What a Flat-Sided Oxidoreductase Asks of a Two-Helix Binder

The target is a PPOX class F420-dependent oxidoreductase from Agromyces.

Target sequence: MADELSRIGAETYMLLTTFRKDGTPVSTPVWVADADGELLVWTERKTGKVKRIRRDGRVTIAPCSFRGKPRGAPVDAHARLLTDEGIGRTQAAIERKYGWLGRVLTRGAARLNGPESVIGIAITR
Starting binder sequence: VDDEEEEYRDYRVAKLMARLIKDIKELARAIRSAGFDRRIRRILRRLARDVRELIEHLYAFYFQFRD

Predicted starting complex, target first:
């Protein structure tokens, strides 16, 4: 179980699947970083994935191409939203993995949209 | 409506980035066949790979906010 999280977290992109109220899956390729035994995703608070996770933390994850083509079978997991310190920890983990481009894009997005627009997602098995 | 305009813009961004990636792959192939010396060929192919990776990162970053 931890091996599956670590394997997926080492991939460049992860396909994160969340579910609408009626069970319809919605899949999005995301940047992902492995930190402290869980996977971290940095995103905007007002996205549909955040709304869906707030209602129901059940998700699936898989490695994917930059366009979201999955590589392998999806893995069942649980997602929770991170606030305050968790957001900073998430941004730091993403910056560590994606280098200077990660730093420019995350800090740029936070500056342009404001710090309250950002949220983290923690994913465990 | 505003949602349709945003969706159309996202489609155009995705299409542009896909075209750029295709063009970079074609360039890398052309560099291999063009008869450049080995050092220049290596440099140009490395640059093409780096640009492709940049575009792929930008694509995934942009679209993770667009659900």
């Amino acid at each position: 179980m931890a091996d599956e999280l670590s394997r997926i977290g080492a991939e460049t992109y992860m396909l994160l699947t969340t579910f609408r109220k009626d069970g319809t899956p919605v899949s999005t390729p995301v940047w992902v970083a492995d930190a402290d035994g869980e996977l971290l995703v940095w995103t905007e608070r007002k996205t549909g994935k955040v709304k869906r996770i707030r209602r129901d933390g059940r998700v699936t994850i898989a490695p994917c191409s930059f366009r979201g083509k999955p590589r392998g079978a999806p893995v069942d997991a649980h997602a929770r939203l991170l606030t305050d310190e968790g957001i900073g920890r998430t941004q730091a983990a993403i910056e560590r993995k994606y280098g200077w481009l990660g730093r420019v894009l995350t800090r740029g997005a936070a500056r342009l949209n404001g710090p309250e627009s950002v949220i983290g997602i923690a994913i465990t098995r | 409506v505003d949602d349709e305009e945003e969706e159309y813009r996202d489609y155009r961004v995705a299409k542009l980035m896909a075209r750029l990636i295709k063009d970079i792959k074609e360039l890398a192939r052309a560099i291999r066949s063009a008869g450049f010396d080995r050092r220049i060929r290596r440099i140009l192919r490395r640059l093409a790979r780096d640009v492709r990776e940049l575009i792929e990162h930008l694509y995934a970053f942009y679209f993770q906010f667009r659900d």

Every structure and verdict here is a prediction model's opinion of the interface, computed and never measured at the bench.

1. The first variant carried the substitution D67T, and its predicted binding was weaker, so the starting design stayed the working design. Asp67 is the binder's final residue, in the loop after helix 2. It hydrogen-bonded to the target's Thr28 and to the backbone of Gly48 and Lys49, packed on those last two, and formed salt bridges with Lys49 and Arg52. The model could not place Thr67 with confidence. Losing a negative charge beside two positive target residues may have contributed, though that is an inference.

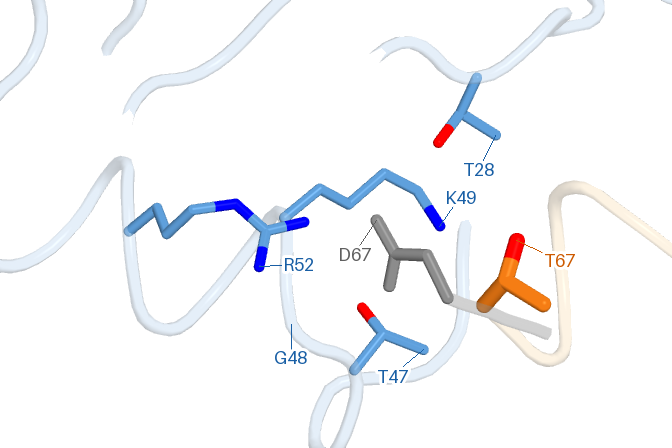
Close-up of D67T with the target's Thr28, Thr47, Gly48, Lys49 and Arg52; the old side chain is gray, the new one orange and the target's residues blue. These views use one predicted model apiece and draw its polar contacts as dashes; only those that persist from model to model count as bonds in the text.

2. Next came F65R, which was less likely to bind, by the model, and was not kept. Phe65 sits near the end of helix 2, where it packed on the target's Trp42, Thr43 and Glu44. Arg65 had no reliably modelled position. A charged side chain is probably a poorer partner for Trp42 than an aromatic ring.

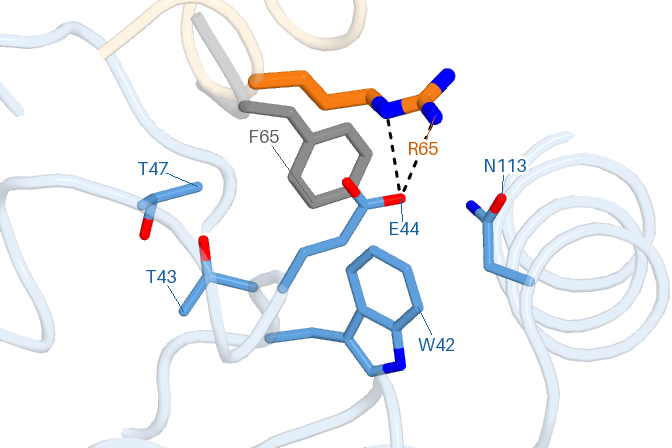
Close-up of F65R with the target's Trp42, Thr43, Glu44, Thr47 and Asn113.

3. This variant paired A18L, on helix 1, with H57M, on helix 2. The modelled interface improved, and both substitutions were carried forward. Ala18 had made no steady contact with the target, whereas Leu18 packed on Phe66 and Arg67. His57 had packed on Tyr13, Tyr98 and Leu101 and hydrogen-bonded to Tyr13 through its side chain. Met57 gave up that side-chain bond but added packing on Thr12, and the backbone bonds from position 57 to Tyr13 and Trp31 remained. Elsewhere, the binder's Gln64 lost a side-chain bond to the backbone of Trp31. The added greasy surface may have helped, but the pair was never split, so neither change can claim the gain.

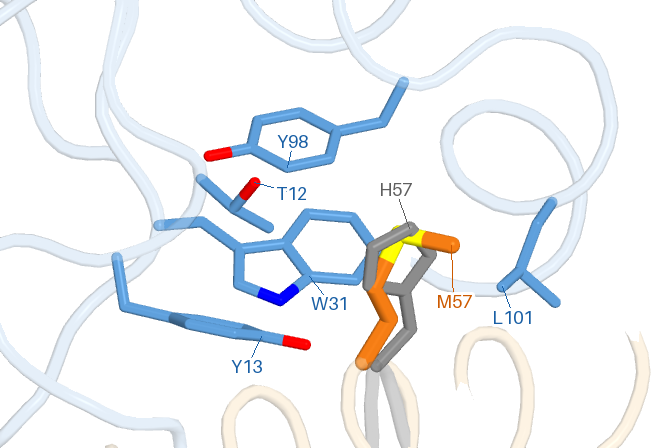
Close-up of H57M with the target's Thr12, Tyr13, Trp31, Tyr98 and Leu101.

4. The substitution E56P, on helix 2, was predicted to bind more weakly, and the working design stood. Glu56 packed on the target's Phe66, and so did Pro56. Around it, Gln64 regained its side-chain bond to the backbone of Trp31, while Met57 lost its packing on Tyr98. These contacts hardly account for the result; proline generally sits badly inside a helix, which may be the hidden cost.

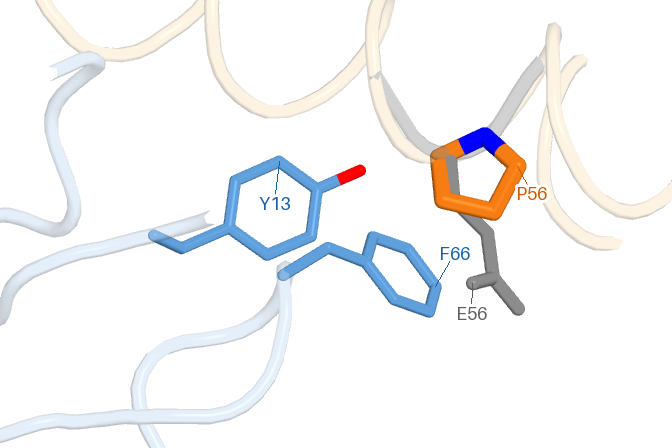
Close-up of E56P with the target's Tyr13 and Phe66.

5. With Q64M, also on helix 2, predicted binding was weaker, and the change was dropped. Gln64 packed on Val30, and its backbone bonded to Lys49. Met64 kept both, added packing on Trp31 and Trp42, and gained a backbone bond to Thr43. The only listed loss was Met57's packing on Thr12. The contacts do not explain this verdict: the count of neighbours went up while the prediction went down.

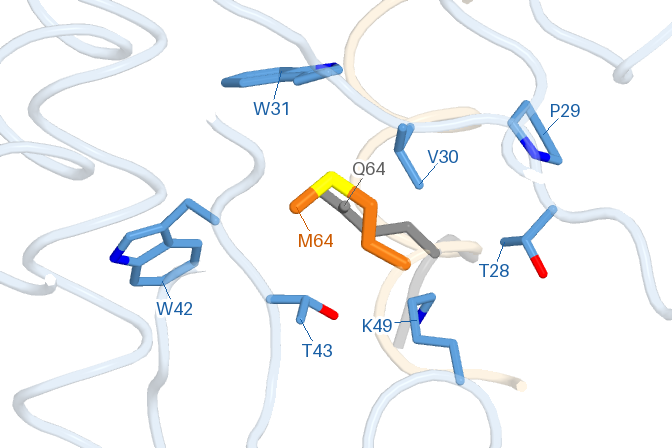
Close-up of Q64M with the target's Thr28, Pro29, Val30, Trp31, Trp42, Thr43 and Lys49.

6. Two neighbours on helix 2 changed together, F63K and Q64Y, and the modelled interface deteriorated badly; neither was kept. Phe63 had only grazed Thr28, while Gln64 packed on Val30 and bonded to Lys49 through its backbone. Neither new residue was confidently placed. Tyrosine's extra bulk at position 64 may have been hard to fit, but the pairing leaves the blame unassigned.

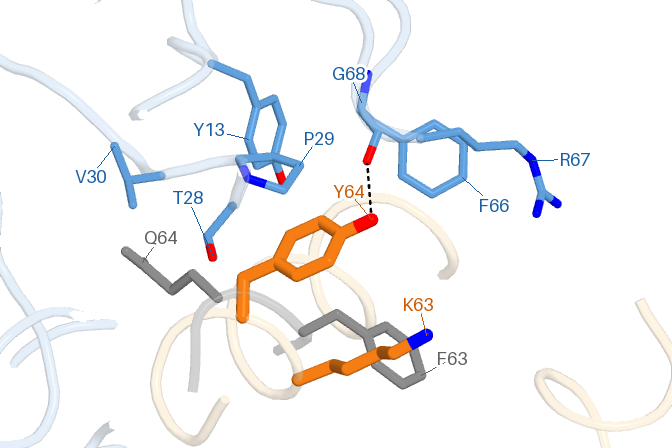
Close-up of Q64Y and F63K with the target's Tyr13, Thr28, Pro29, Val30, Phe66, Arg67 and Gly68.

7. The substitutions F65E and D67E were tested as a pair, and the result was less likely to bind, by the model; the working design was unchanged. Glu65 exchanged Phe65's packing on Trp42, Thr43 and Glu44 for a salt bridge with Arg52. Glu67 kept only slight contact with Arg20 and Arg52, losing Asp67's bonds to the target. The whole pose shifted: Asp50 now packed on Trp100, and Leu54 and Met57 on Leu105, while Phe61 left Leu105 and Thr106 and Gln64 left Val30. One new salt bridge probably could not repay the lost aromatic packing.

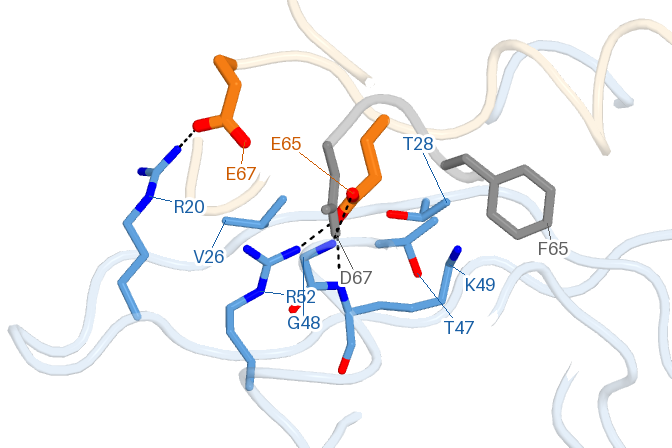
Close-up of D67E and F65E, the old binder laid onto the new pose, with the target's Arg20, Val26, Thr28, Thr47, Gly48, Lys49 and Arg52.

8. I21W on helix 1 was joined by D67H in the end loop, and predicted binding was weaker, so both were set aside. Ile21 had packed on Phe66; Trp21 did too and also reached Arg67. His67 made only light contact with Thr28, Thr47, Gly48, Lys49 and Arg52, where Asp67 had made firm bonds. Gln64 gained a side-chain bond to the backbone of Trp42 and a backbone bond to Thr43, Phe65 gained Ala109, and Met57 lost Thr12. The weakened polar contacts at 67 may have outweighed these gains, but the two changes were not separated.

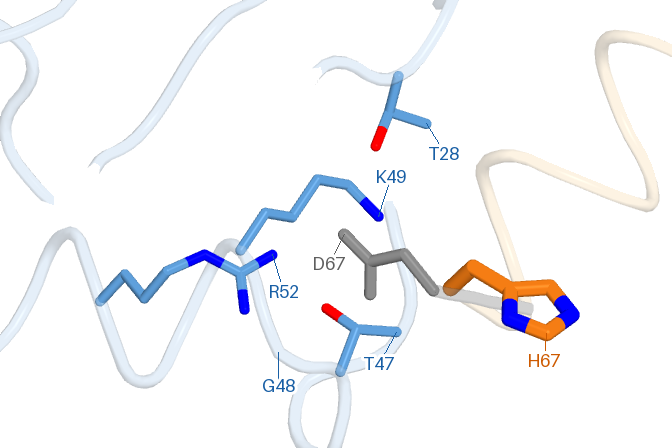
Close-up of D67H with the target's Thr28, Thr47, Gly48, Lys49 and Arg52.

9. Another pair, Q64M and D67L, was predicted to bind more weakly and was not carried on. Met64 made the same contacts as when tested alone, including the packing on Trp31 and Trp42. Leu67 only brushed Thr28, Thr47, Gly48 and Lys49. Phe63 gained Pro29, Phe65 gained Ala109 and Asn113, and Met57 lost Thr12. Leucine cannot replace aspartate's charge, which may have added to whatever disfavours Met64.

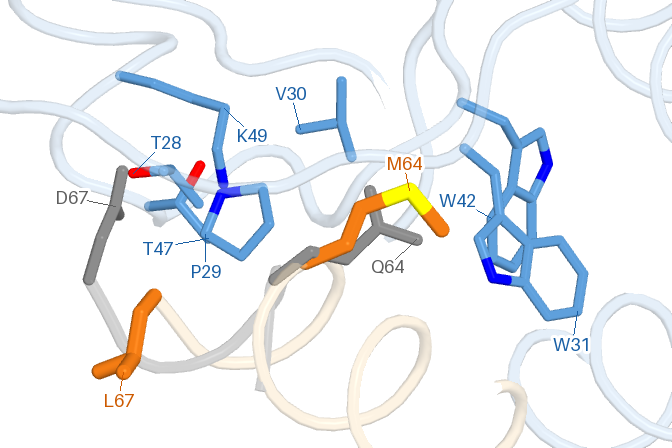
Close-up of Q64M and D67L with the target's Thr28, Pro29, Val30, Trp31, Trp42, Thr47 and Lys49.

10. Here M57K was combined with D67T, and predicted binding was stronger; both entered the working design. Lys57 packed on Thr12, Tyr13, Trp31 and Leu101, trading Tyr98 for Trp31, and its backbone still bonded to Tyr13 and Trp31. Thr67 lost the salt bridges and kept a single backbone-to-backbone bond with Gly48. Leu54 now also packed on Trp100, and Phe63 on Thr28 and Pro29. Lysine's long chain can pack while its charge stays in water, a plausible but unproven benefit. D67T had fared worse alone on the starting design, so aspartate's contacts there seem dispensable only in some contexts.

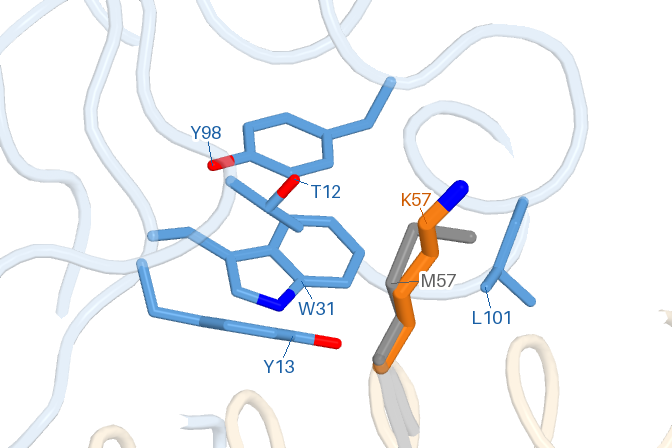
Close-up of M57K with the target's Thr12, Tyr13, Trp31, Tyr98 and Leu101.

11. For F61G, in helix 2, the modelled interface deteriorated, and Phe61 was retained. Phe61 packed on five target residues: Trp31, Trp42, Leu105, Thr106 and Ala109. Gly61 made only faint contact with Trp31 and Leu105. Leu58 also lost Leu105, Tyr59 lost Arg67 and Phe63 lost Thr28. Having no side chain, glycine likely left that greasy site unfilled.

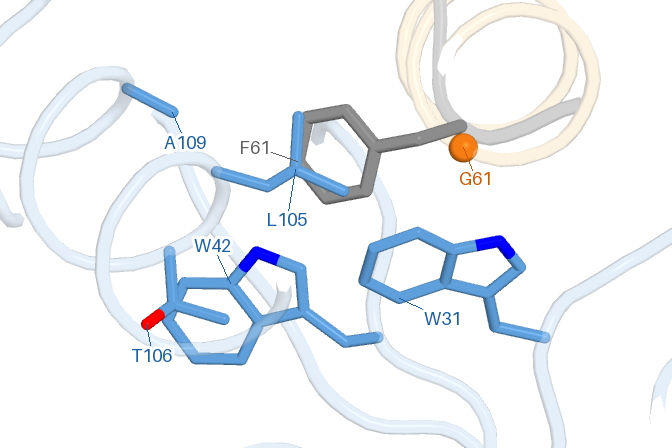
Close-up of F61G with the target's Trp31, Trp42, Leu105, Thr106 and Ala109.

12. The pair F61T and Q64I was far less likely to bind, by the model, and was rejected. Phe61 held the five-residue contact just described. Gln64, in the working design, packed on Val30 and Trp31, bonded through its side chain to the backbone of Trp31 and Trp42, and through its own backbone to Thr43 and Lys49. Neither replacement had a trustworthy placement. Threonine is smaller than phenylalanine, and isoleucine's side chain cannot hydrogen-bond; either loss, or both, could be responsible.

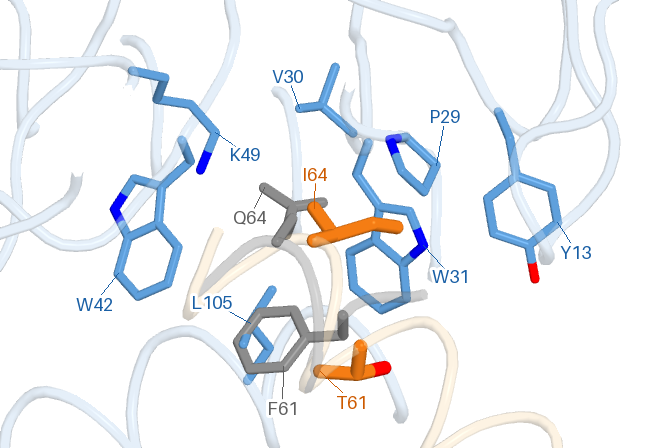
Close-up of Q64I and F61T with the target's Tyr13, Pro29, Val30, Trp31, Trp42, Lys49 and Leu105.

13. E56D and F65K were introduced together, and predicted binding was much weaker, leaving the working design as it was. Glu56 had packed on Phe66. Phe65 had packed on Trp42, Thr43, Glu44, Ala109 and Val118. Neither Asp56 nor Lys65 could be positioned with confidence. As with arginine, putting a charge in place of the ring at 65 probably hurt, though Asp56 may share the blame.

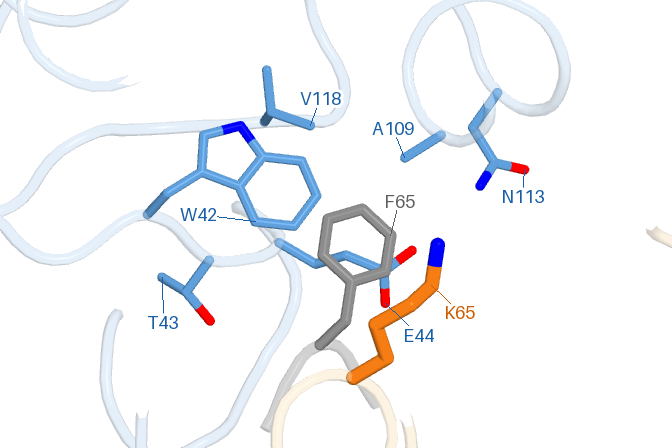
Close-up of F65K with the target's Trp42, Thr43, Glu44, Ala109, Asn113 and Val118.

14. With I21E and F61A in one variant, the model predicted weaker binding, and neither was adopted. Glu21 still packed on Phe66. Ala61 kept Trp31 and Leu105 but lost Trp42, Thr106 and Ala109. Leu58 moved from Leu105 to Leu101, Phe65 gained Leu105, Thr67 gained a bond to Thr28, and Phe63 lost Thr28 and Pro29. Alanine's small side chain probably underfills the site, but the charge at 21 could also have contributed.

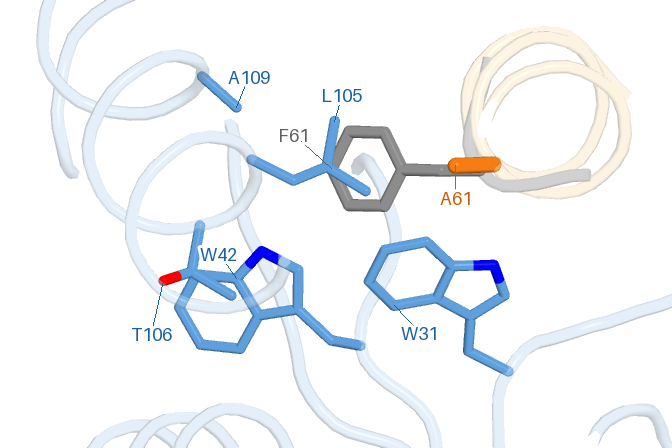
Close-up of F61A with the target's Trp31, Trp42, Leu105, Thr106 and Ala109.

15. L54M and A60G, both on helix 2, made a variant whose modelled interface was far poorer, and it was discarded. Leu54 had packed on Trp100 and Leu101; Met54 kept only Trp100. Ala60 had packed on Tyr13, while Gly60 had just marginal contact with Pro29 and Trp31. Lys57 lost Tyr13, Tyr59 lost Arg67 and Phe63 lost Thr28. Less side chain at 60 may have loosened the fit, but the pair does not show which change mattered more.

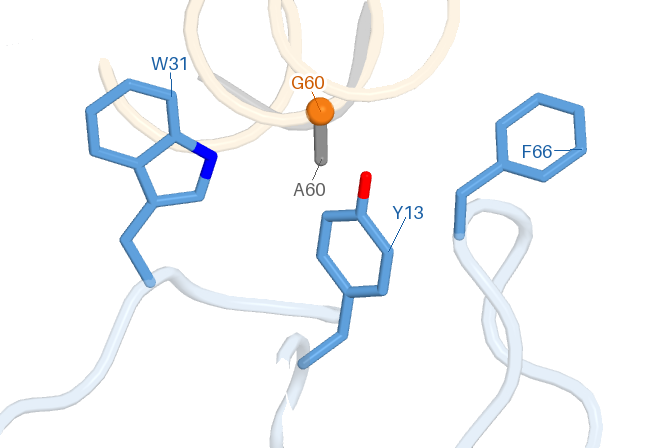
Close-up of A60G with the target's Tyr13, Trp31 and Phe66.

16. The combination of L18A and F61D was predicted to bind far more weakly, so Leu18 and Phe61 stayed. Leu18 had packed on Phe66 and Arg67, and Phe61 on its usual five residues. The model placed neither Ala18 nor Asp61 confidently. A negative charge among largely greasy neighbours is a likely problem at 61, although the loss of Leu18 was tested at the same time.

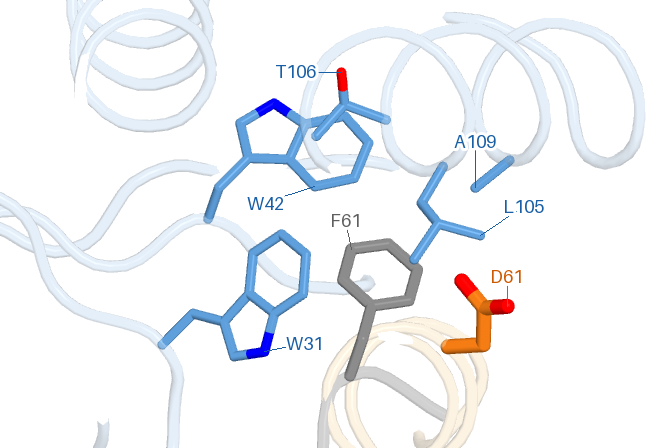
Close-up of F61D, the variant laid onto the earlier design's pose, with the target's Trp31, Trp42, Leu105, Thr106 and Ala109.

17. A60V was tried alone, and the variant was predicted to bind more tightly; Val60 joined the working design. Ala60 had packed only on Tyr13. Val60 packed on Tyr13, Pro29, Val30, Trp31 and Phe66. Tyr59 lost Arg67, and Phe63 lost Thr28 and Pro29. Valine's larger greasy side chain probably fills this spot better, and here the gain belongs to one substitution.

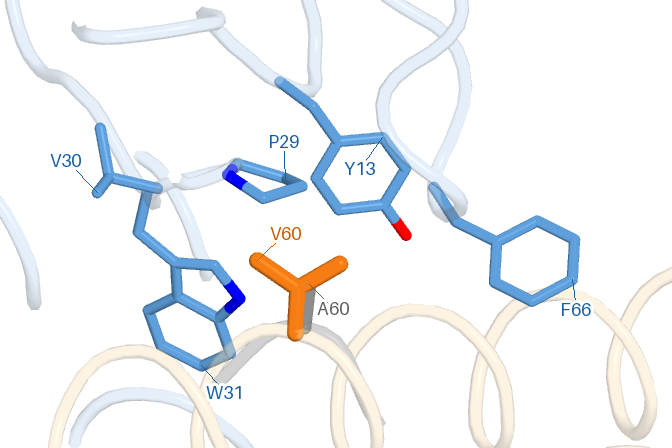
Close-up of A60V with the target's Tyr13, Pro29, Val30, Trp31 and Phe66.

18. R19P on helix 1 was paired with K57M on helix 2, and predicted binding was far weaker; the working design kept Arg19 and Lys57. Neither Arg19 nor Pro19 made steady contact with the target. Met57 kept the backbone bonds to Tyr13 and Trp31 and packed on Tyr13, Tyr98 and Leu101, losing Thr12 and Trp31. Phe63 regained Thr28 and Pro29. Such modest contact changes do not explain so large a drop; proline disturbing helix 1 is one possibility.

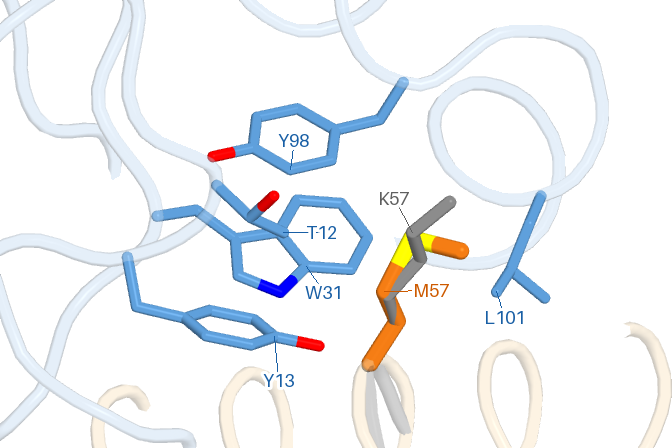
Close-up of K57M with the target's Thr12, Tyr13, Trp31, Tyr98 and Leu101.

19. K57R and F65Y formed a conservative-looking pair, and the modelled interface deteriorated, so neither was kept. Arg57 held its backbone bonds and its packing on Tyr13 and Leu101, but lost Thr12 and Trp31. Tyr65 kept Trp42, Thr43, Glu44 and Ala109, lost Val118 and gained a hydrogen bond to Asn113. Leu54 gained Leu101. Tyrosine's added polar group may suit this mostly greasy pocket less well, but Arg57 is an equally open suspect.

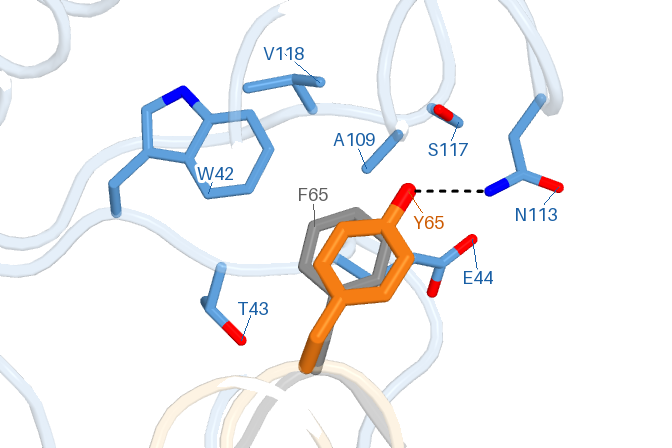
Close-up of F65Y with the target's Trp42, Thr43, Glu44, Ala109, Asn113, Ser117 and Val118.

The best design overall was therefore the one reached with A60V. It differs from the start by A18L, H57K, A60V and D67T, and its predicted binding is much stronger than the starting design's.

Final binder sequence: VDDEEEEYRDYRVAKLMLRLIKDIKELARAIRSAGFDRRIRRILRRLARDVRELIEKLYVFYFQFRT

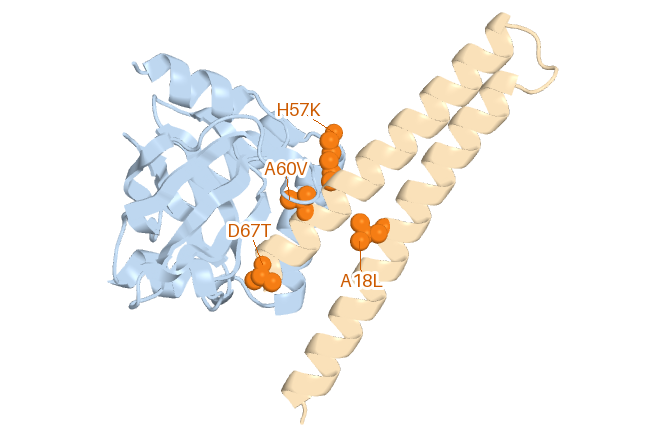
The whole final complex, with the target pale blue, the binder pale orange and the side chains that differ from the start shown as orange spheres.

What does this target want from a binder? The predictions favor a second helix that carries most of the interface, with a large aromatic at its centre. Phe61 fills the site formed by Trp31, Trp42, Leu105, Thr106 and Ala109; glycine alone was worse there, and threonine, alanine and aspartate fared no better in pairs. Phe65 suits the area around Trp42 and Val118. Arginine alone was worse, and glutamate, lysine and even tyrosine failed in company, so charge there is best avoided.

Position 60 favors a mid-sized greasy side chain, with valine better than alanine on direct evidence. Position 64 favors glutamine, which can both pack and bond to the target's backbone; methionine lost despite touching more. At 57, lysine is the best supported choice, though it arrived alongside D67T. Leu18 probably helps cover Phe66, but it was never tested alone.

Position 67 depends on its surroundings: threonine was worse in the starting design, yet part of a later gain. Finally, the predictions advise against proline at 56, and suggest caution with it at 19, where it was tried only in a pair. They also warn that more contacts do not always mean a better predicted binder.